# Side-chain swaps in a minibinder against a PIN family toxin

The target was a putative toxin-antitoxin system toxin component of the PIN family, from the Terrabacteria group.

Target sequence: MLRVVIDPGVLVSARLSGRGAPGELLRRWLTGHIDIIVSPQLLGELDDVLARTKLRKWLTRAEAETYVEFLSDHATAIEDPPAEPGHTPDADDDYLVSLARVGRADVLVSGDSDLVELADPDPPVLTPRSLVELLDRIERP

Starting minibinder: EIELIARLLRKYFRKAVRKYGGDPEEIREKMKEIAKFLVMLFFGDDEDDDDDDDDDDEIEEALEMMEEVIEDLIERFMEKRR

Co-folded model of the target and the binder:
Amino acid sequence: MLRVVIDPGVLVSARLSGRGAPGELLRRWLTGHIDIIVSPQLLGELDDVLARTKLRKWLTRAEAETYVEFLSDHATAIEDPPAEPGHTPDADDDYLVSLARVGRADVLVSGDSDLVELADPDPPVLTPRSLVELLDRIERP
Amino acid sequence: EIELIARLLRKYFRKAVRKYGGDPEEIREKMKEIAKFLVMLFFGDDEDDDDDDDDDDEIEEALEMMEEVIEDLIERFMEKRR
């Protein structure tokens, strides 16, 4: 079973729209095809993004809180590792790479070009679509 | 998929009872929010205004079934506390 860390932006997209690759990853998680790794810092960033006023048209504060709690309760939660700078061009994203390594994730999922364009990342970085396509190939009879 | 959602709700119910101290109305409200999220994830579409009508029957039926699951869980929980 693939272990994945998912960028908070992807998790927002998955909650707002179920038809895209981000939503499909949630379905794969809930049907037992992948294991999602989370941490307090990741969930905190997700909560901060979902709390923004512009999202109230799409999602109430209660619905956002429920989603964060659901992930906290049902995903594989680990503590954030010590900060290690220099993994990514944006220091605010370094923790995702550190989390993926300590959590022994097979993939870091992101749509952020700064992460996707890393040279020789460990673990590999895939877009949501690329991961869905990989899962489809693995699961074909 | 109905059975999967029901199974996930039963799993979440056990955690919700621990988290919310056993207040049945608070648990019911949270469970309904989770049920709606799961139903929309598996049966819902992203859509313009025009596409909503054809999917509503499946969504409404699924929500009714999940509401029955939630009420059964709460009723059993209340019986244990007597």
């Amino acid at each position: 079973m693939l272990r994945v860390v998912i960028d908070p932006g992807v998790l927002v997209s998955a909650r707002l729209s179920g038809r895209g690759a981000p939503g499909e990853l949630l379905r794969r998680w809930l049907t037992g095809h992948i294991d999602i790794i989370v941490s307090p810092q990741l969930l905190g960033e997700l909560d901060d993004v979902l709390a923004r006023t512009k999202l109230r048209k799409w999602l109430t504060r209660a619905e956002a809180e429920t989603y964060v709690e659901f992930l906290s309760d049902h995903a594989t939660a680990i503590e954030d590792p010590p900060a290690e700078p220099g993994h990514t061009p944006d220091a605010d994203d370094d923790y995702l790479v550190s989390l993926a390594r300590v959590g022994r994730a097979d993939v870091l999922v992101s749509g952020d070009s700064d992460l996707v364009e890393l040279a020789d990342p460990d673990p590999p970085v895939l877009t949501p679509r690329s991961l869905v396509e990989l899962l489809d190939r693995i699961e074909r009879p | 998929e109905i059975e999967l959602i029901a199974r996930l709700l039963r799993k979440y119910f056990r955690k919700a009872v621990r988290k919310y101290g056993g207040d049945p109305e608070e648990i019911r409200e949270k469970m309904k929010e989770i049920a709606k999220f799961l139903v929309m994830l598996f049966f819902g579409d992203d859509e313009d205004d025009d596409d909503d009508d054809d999917d509503d029957d499946e969504i409404e039926e699924a929500l009714e079934m999940m509401e029955e699951v939630i009420e059964d869980l709460i009723e059993r929980f209340m019986e244990k506390r007597r």

All structures and outcomes here come from computation, and no affinity was measured.

## Contacts along the binder's first two helices

Round 1 made the binder swaps Y12F and D50G, and predicted affinity stayed level. Y12, in the first helix, had rested against the target's H74. Phenylalanine kept that contact and added the target's F70, so the hydroxyl seemed dispensable. Loop position 50 made no lasting contact either way. The starting design remained the baseline.

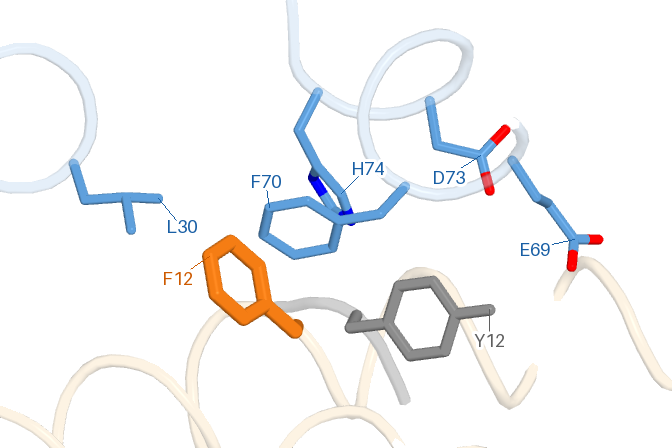
Y12F near the target's L30, E69, F70, D73 and H74, with the old side chain gray, the new one orange and target residues blue. The close-ups each come from a single predicted structure, whose polar contacts are dashed; some don't hold up in repeat predictions, and the text doesn't count them.

Round 2 tried K11S and F42E, which were predicted to impair binding. K11 had leaned on the target's H74, while F42, in the second helix, covered the target's R27, L30 and T31. The variant could not be placed reliably. Trading a nonpolar ring for a charge was a plausible cost, though shortening K11 may also have mattered.

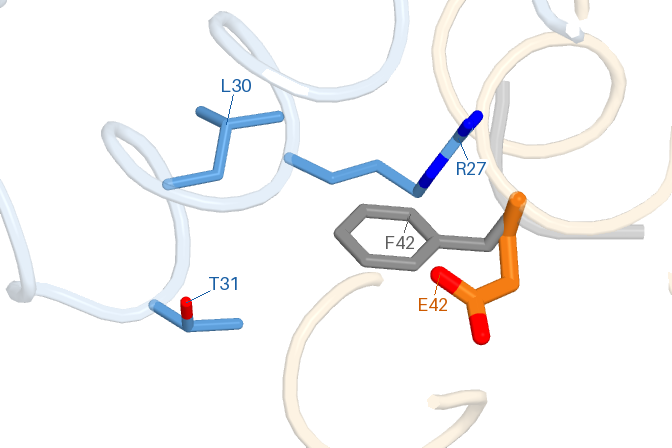
F42E with the target's R27, L30 and T31.

With M40N and D51M in round 3, predicted binding was essentially unchanged. Neither the second-helix position nor the loop position held on to the target, before or after. Both swaps were left behind.

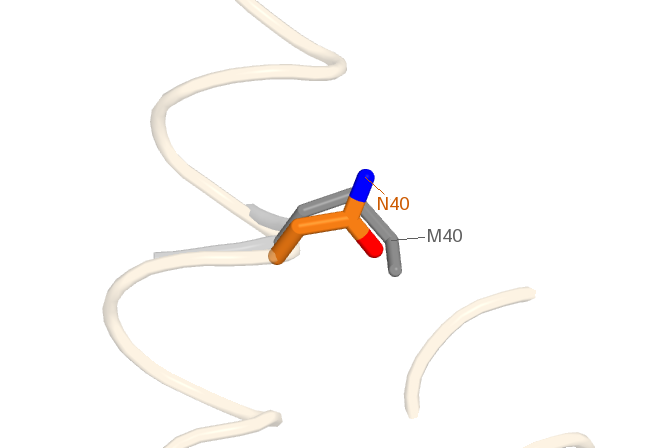
M40N, with no target residue close enough to draw.

Round 4 brought Y12R and K30Q, a pair computed to be neutral. R12 gave up the target's H74 for salt bridges to its E69 and D73. In the second helix, K30 had bridged to E69 and hydrogen-bonded to the target's T66, but glutamine only grazed them. Gain and loss may have cancelled, and the baseline stood.

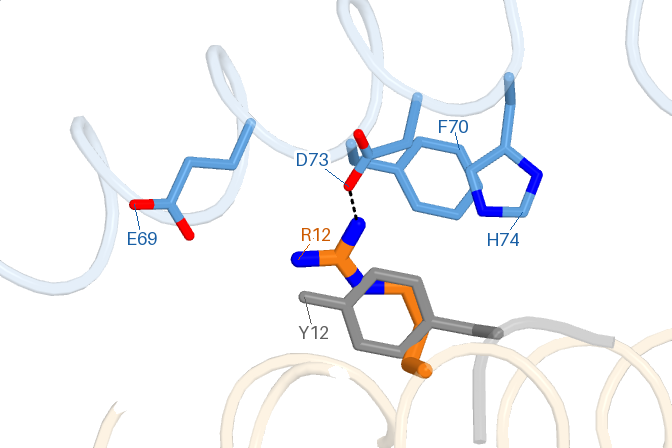
Y12R with the target's E69, F70, D73 and H74.

Round 5 introduced K19D and K30E, and predicted affinity fell. Both binder lysines, one from each helix, had formed salt bridges with the target's E69. No trustworthy pose emerged, but placing acids beside an acidic patch probably turned attraction into repulsion.

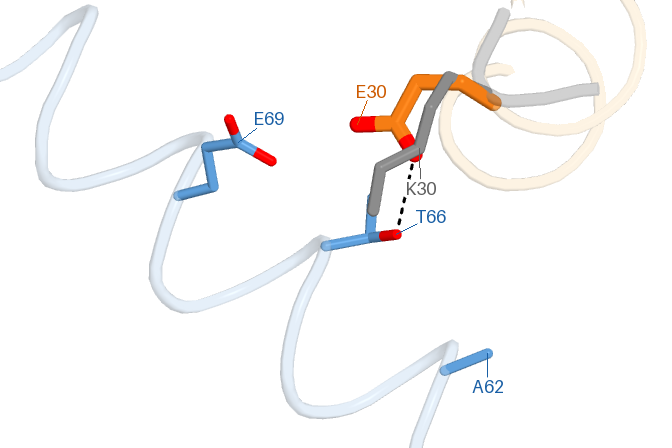
K30E with the target's A62, T66 and E69.

## The second helix and the target's nonpolar patch

Round 6 combined F37Y with F42Q, giving what was expected to be a much weaker binder. F37 had nestled against the target's R15, Y67 and F70, and F42 against its R27, L30 and T31. Both swaps added polarity where nonpolar surfaces had met. With the binding mode uncertain, their effects could not be separated.

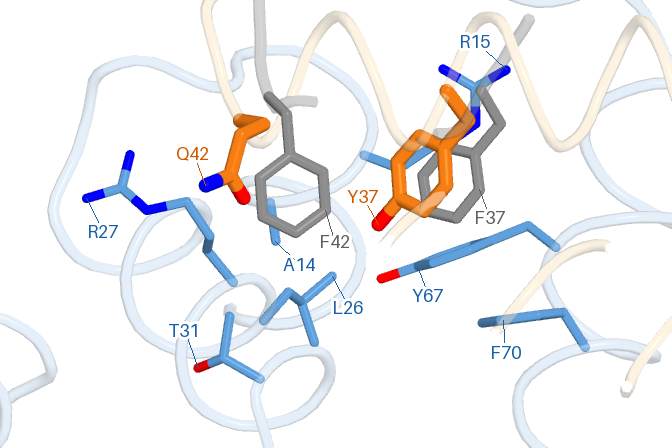
F37Y and F42Q with the target's A14, R15, L26, R27, T31, Y67 and F70.

Round 7 paired F37Y with L41K, and predicted affinity dropped sharply. L41 had lain against the target's L26 and R27, with a backbone hydrogen bond to R27. Lysine would bring a positive charge to that leucine and arginine, a likely mismatch. However, the model gave no dependable pose, and the tyrosine could have contributed.

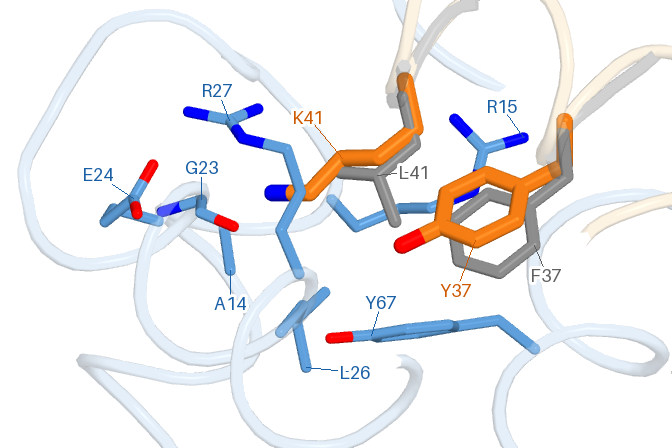
F37Y and L41K, laid onto the earlier design's pose, with the target's A14, R15, G23, E24, L26, R27 and Y67.

Round 8 tested K36N and F42Y, which left predicted binding about where it was. Y42 kept the target's R27 but lost L30 and T31, suggesting that an aromatic ring could serve even with less reach. Position 36 stayed at the fringe, near the target's E63. Neither swap was kept.

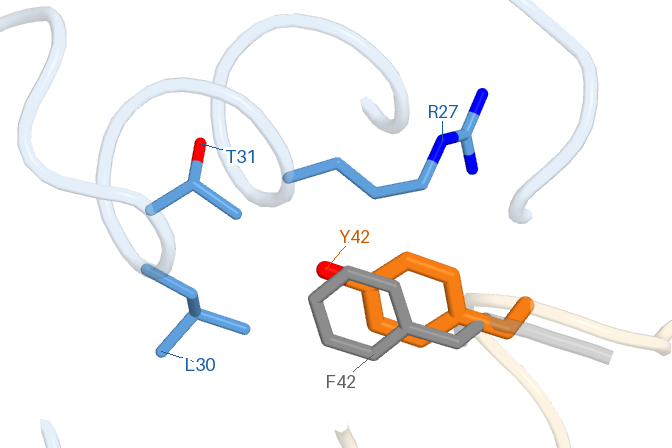
F42Y with the target's R27, L30 and T31.

## Around the rim of the interface

In round 9, K15H and E26I were predicted to improve binding. K15, in the first helix, had touched the target's D73 and hydrogen-bonded to its backbone. Histidine also hydrogen-bonded to D73 and lay against the target's H74. Its ring may have fitted that edge better, although K15 had reached H74 in neutral variants too. Position 26 had no stable target contact, and neither swap was tested alone. The pair entered the baseline.

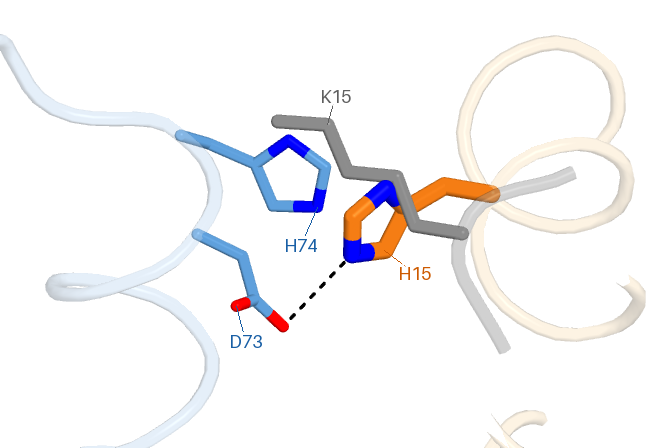
K15H with the target's D73 and H74.

Round 10 made F42W and E60A, and predicted affinity rose. Tryptophan retained the target's R27 and L30 while letting go of T31. A broad indole can lie well against arginine and leucine, which may explain the gain. Yet E60A, off the interface in the third helix, also removed a negative charge. Both were carried forward.

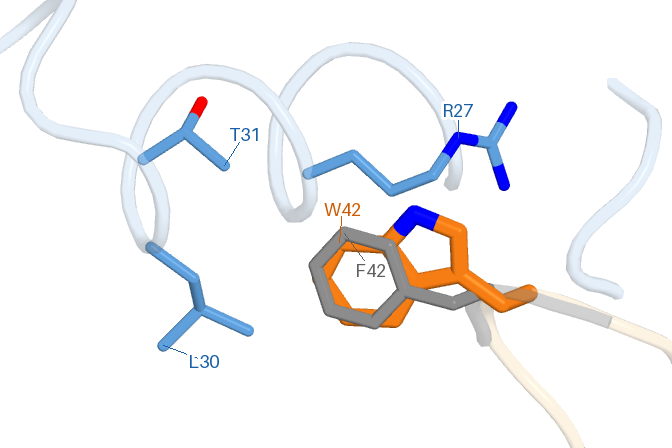
F42W with the target's R27, L30 and T31.

Round 11 swapped in E33N and E47A, and predicted binding was stronger. In the second helix, N33 preserved the hydrogen bond to the target's T66 and added contact with its E63, where a neutral amide would plausibly sit more easily than an acid. In the loop, A47 just brushed the target's S17. Although the binder's K19 lost touch with the target's E69, this variant became the baseline.

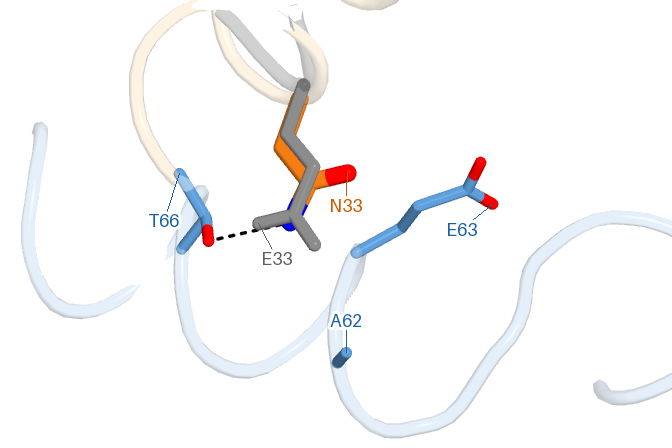
E33N with the target's A62, E63 and T66.

## The center of the second helix and the loop beyond

Round 12 applied F37Y and D45F, with little change in predicted affinity. The baseline's F37 touched the target's R15, L26, L30, Y67 and F70. Tyrosine kept R15 and Y67, lost the others, and hydrogen-bonded to the backbone of the target's A14. In the loop, position 45 traded contact with the target's R19 for a backbone hydrogen bond to G18, while the binder's M40 gained contacts nearby.

The pair was not adopted. Tyrosine was tolerable in this setting, which hinted that its partners drove the losses in rounds 6 and 7, though the baseline had since changed.

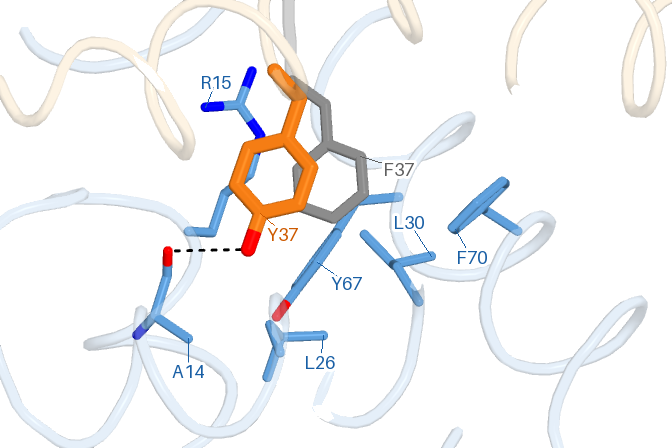
F37Y with the target's A14, R15, L26, L30, Y67 and F70.

Round 13's swaps, F37V and D45R, were computed to be unfavorable. Of the target residues around F37, valine reached only Y67, and the binder's L41 also lost its packing against the target's R27. The small side chain probably left the site underfilled. R45 made a backbone hydrogen bond to the target's R19, but also brought like charges close together.

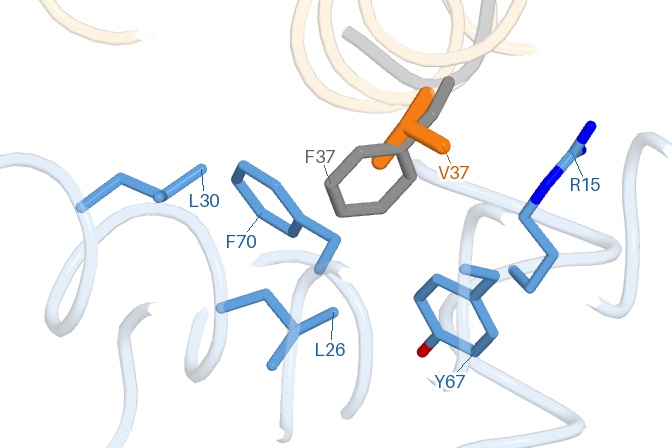
F37V with the target's R15, L26, L30, Y67 and F70.

Round 14 tried D51M and I70V, and the result was expected to be a stronger binder. Neither the loop residue nor the third-helix residue engaged the target, so contacts did not explain the gain. D51M had also appeared in the neutral round 3, with another partner and baseline. Both swaps were retained.

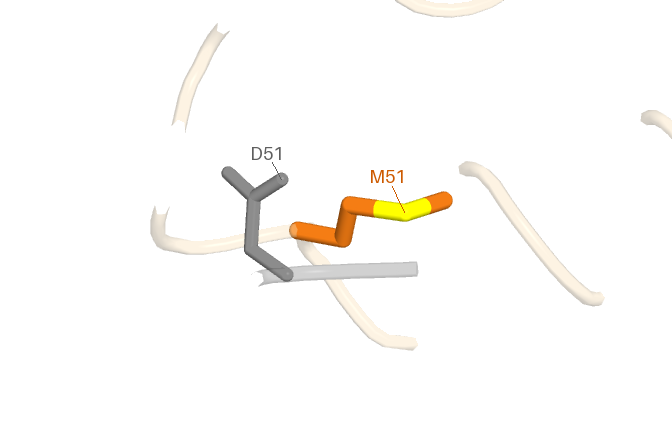
D51M, with no target residue near enough to be shown.

## The second helix opposite the target's R27 and T66

Round 15 made L41M and W42D, and predicted binding was far weaker. M41 touched the target's L26 and L30 but lost leucine's contacts with G23 and R27, including the backbone hydrogen bond. D42 formed a salt bridge with R27 while abandoning L30. The new charge pair apparently could not make up for what the two positions had lost.

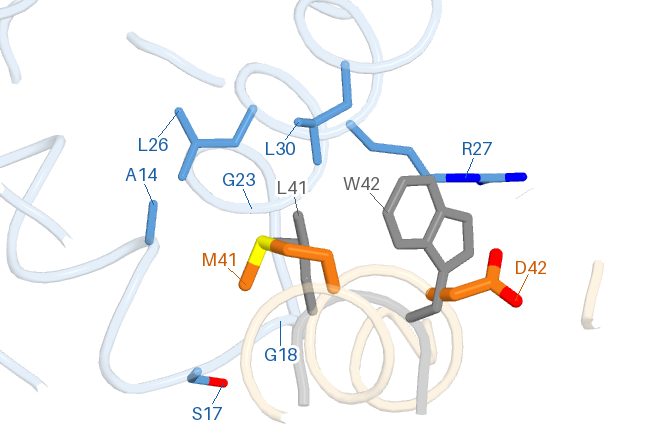
L41M and W42D with the target's A14, S17, G18, G23, L26, R27 and L30.

Round 16 combined N33K and W42Q, which were predicted to impair binding severely. K33 lay along the target's A62, E63 and T66, but without asparagine's hydrogen bond. Q42 scarcely reached the target's R27 and lost L30. Every variant lacking an aromatic residue at position 42 had fared worse, pointing to the ring's importance, though each carried a second swap.

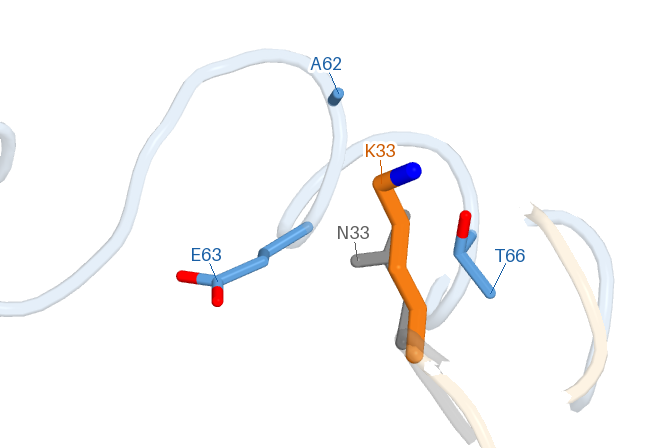
N33K with the target's A62, E63 and T66.

## What this target wants from a binder

The best design came from round 14 and carried K15H, E26I, E33N, F42W, E47A, D51M, E60A and I70V. It had a confidently modelled interface and was expected to be a much stronger binder than the start.

Final minibinder: EIELIARLLRKYFRHAVRKYGGDPEIIREKMKNIAKFLVMLWFGDDADDDMDDDDDDEIAEALEMMEEVVEDLIERFMEKRR

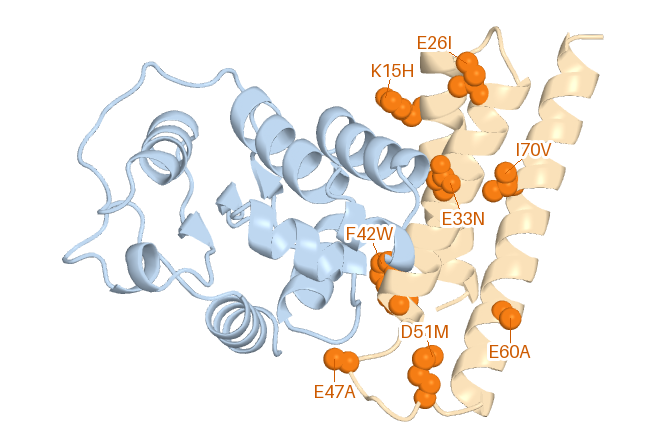
The final complex, with the target pale blue, the binder pale orange and side chains that differ from the start as orange spheres.

The predictions favored a nonpolar core on the binder's second helix. That meant a large ring at 37 against the target's R15, L26, Y67 and F70, leucine at 41 against its G23, L26 and R27, and an aromatic at 42 over its R27 and L30. The best design used phenylalanine at 37 and tryptophan at 42.

Around that core, they favored side chains suited to the target's acidic edge. The binder's K19, K30 and K36 formed salt bridges with the target's D73, E69 and E63, respectively, and the binder's N33 hydrogen-bonded to the target's T66. The rings of the binder's Y12 and H15 met the target's H74, although position 12 tolerated other residues.

Because swaps came in pairs, the cautions are inferences. The predictions argued against acids at binder positions 19 and 30, a small residue at 37, lysine at 41, and above all an acid or amide in place of the ring at 42.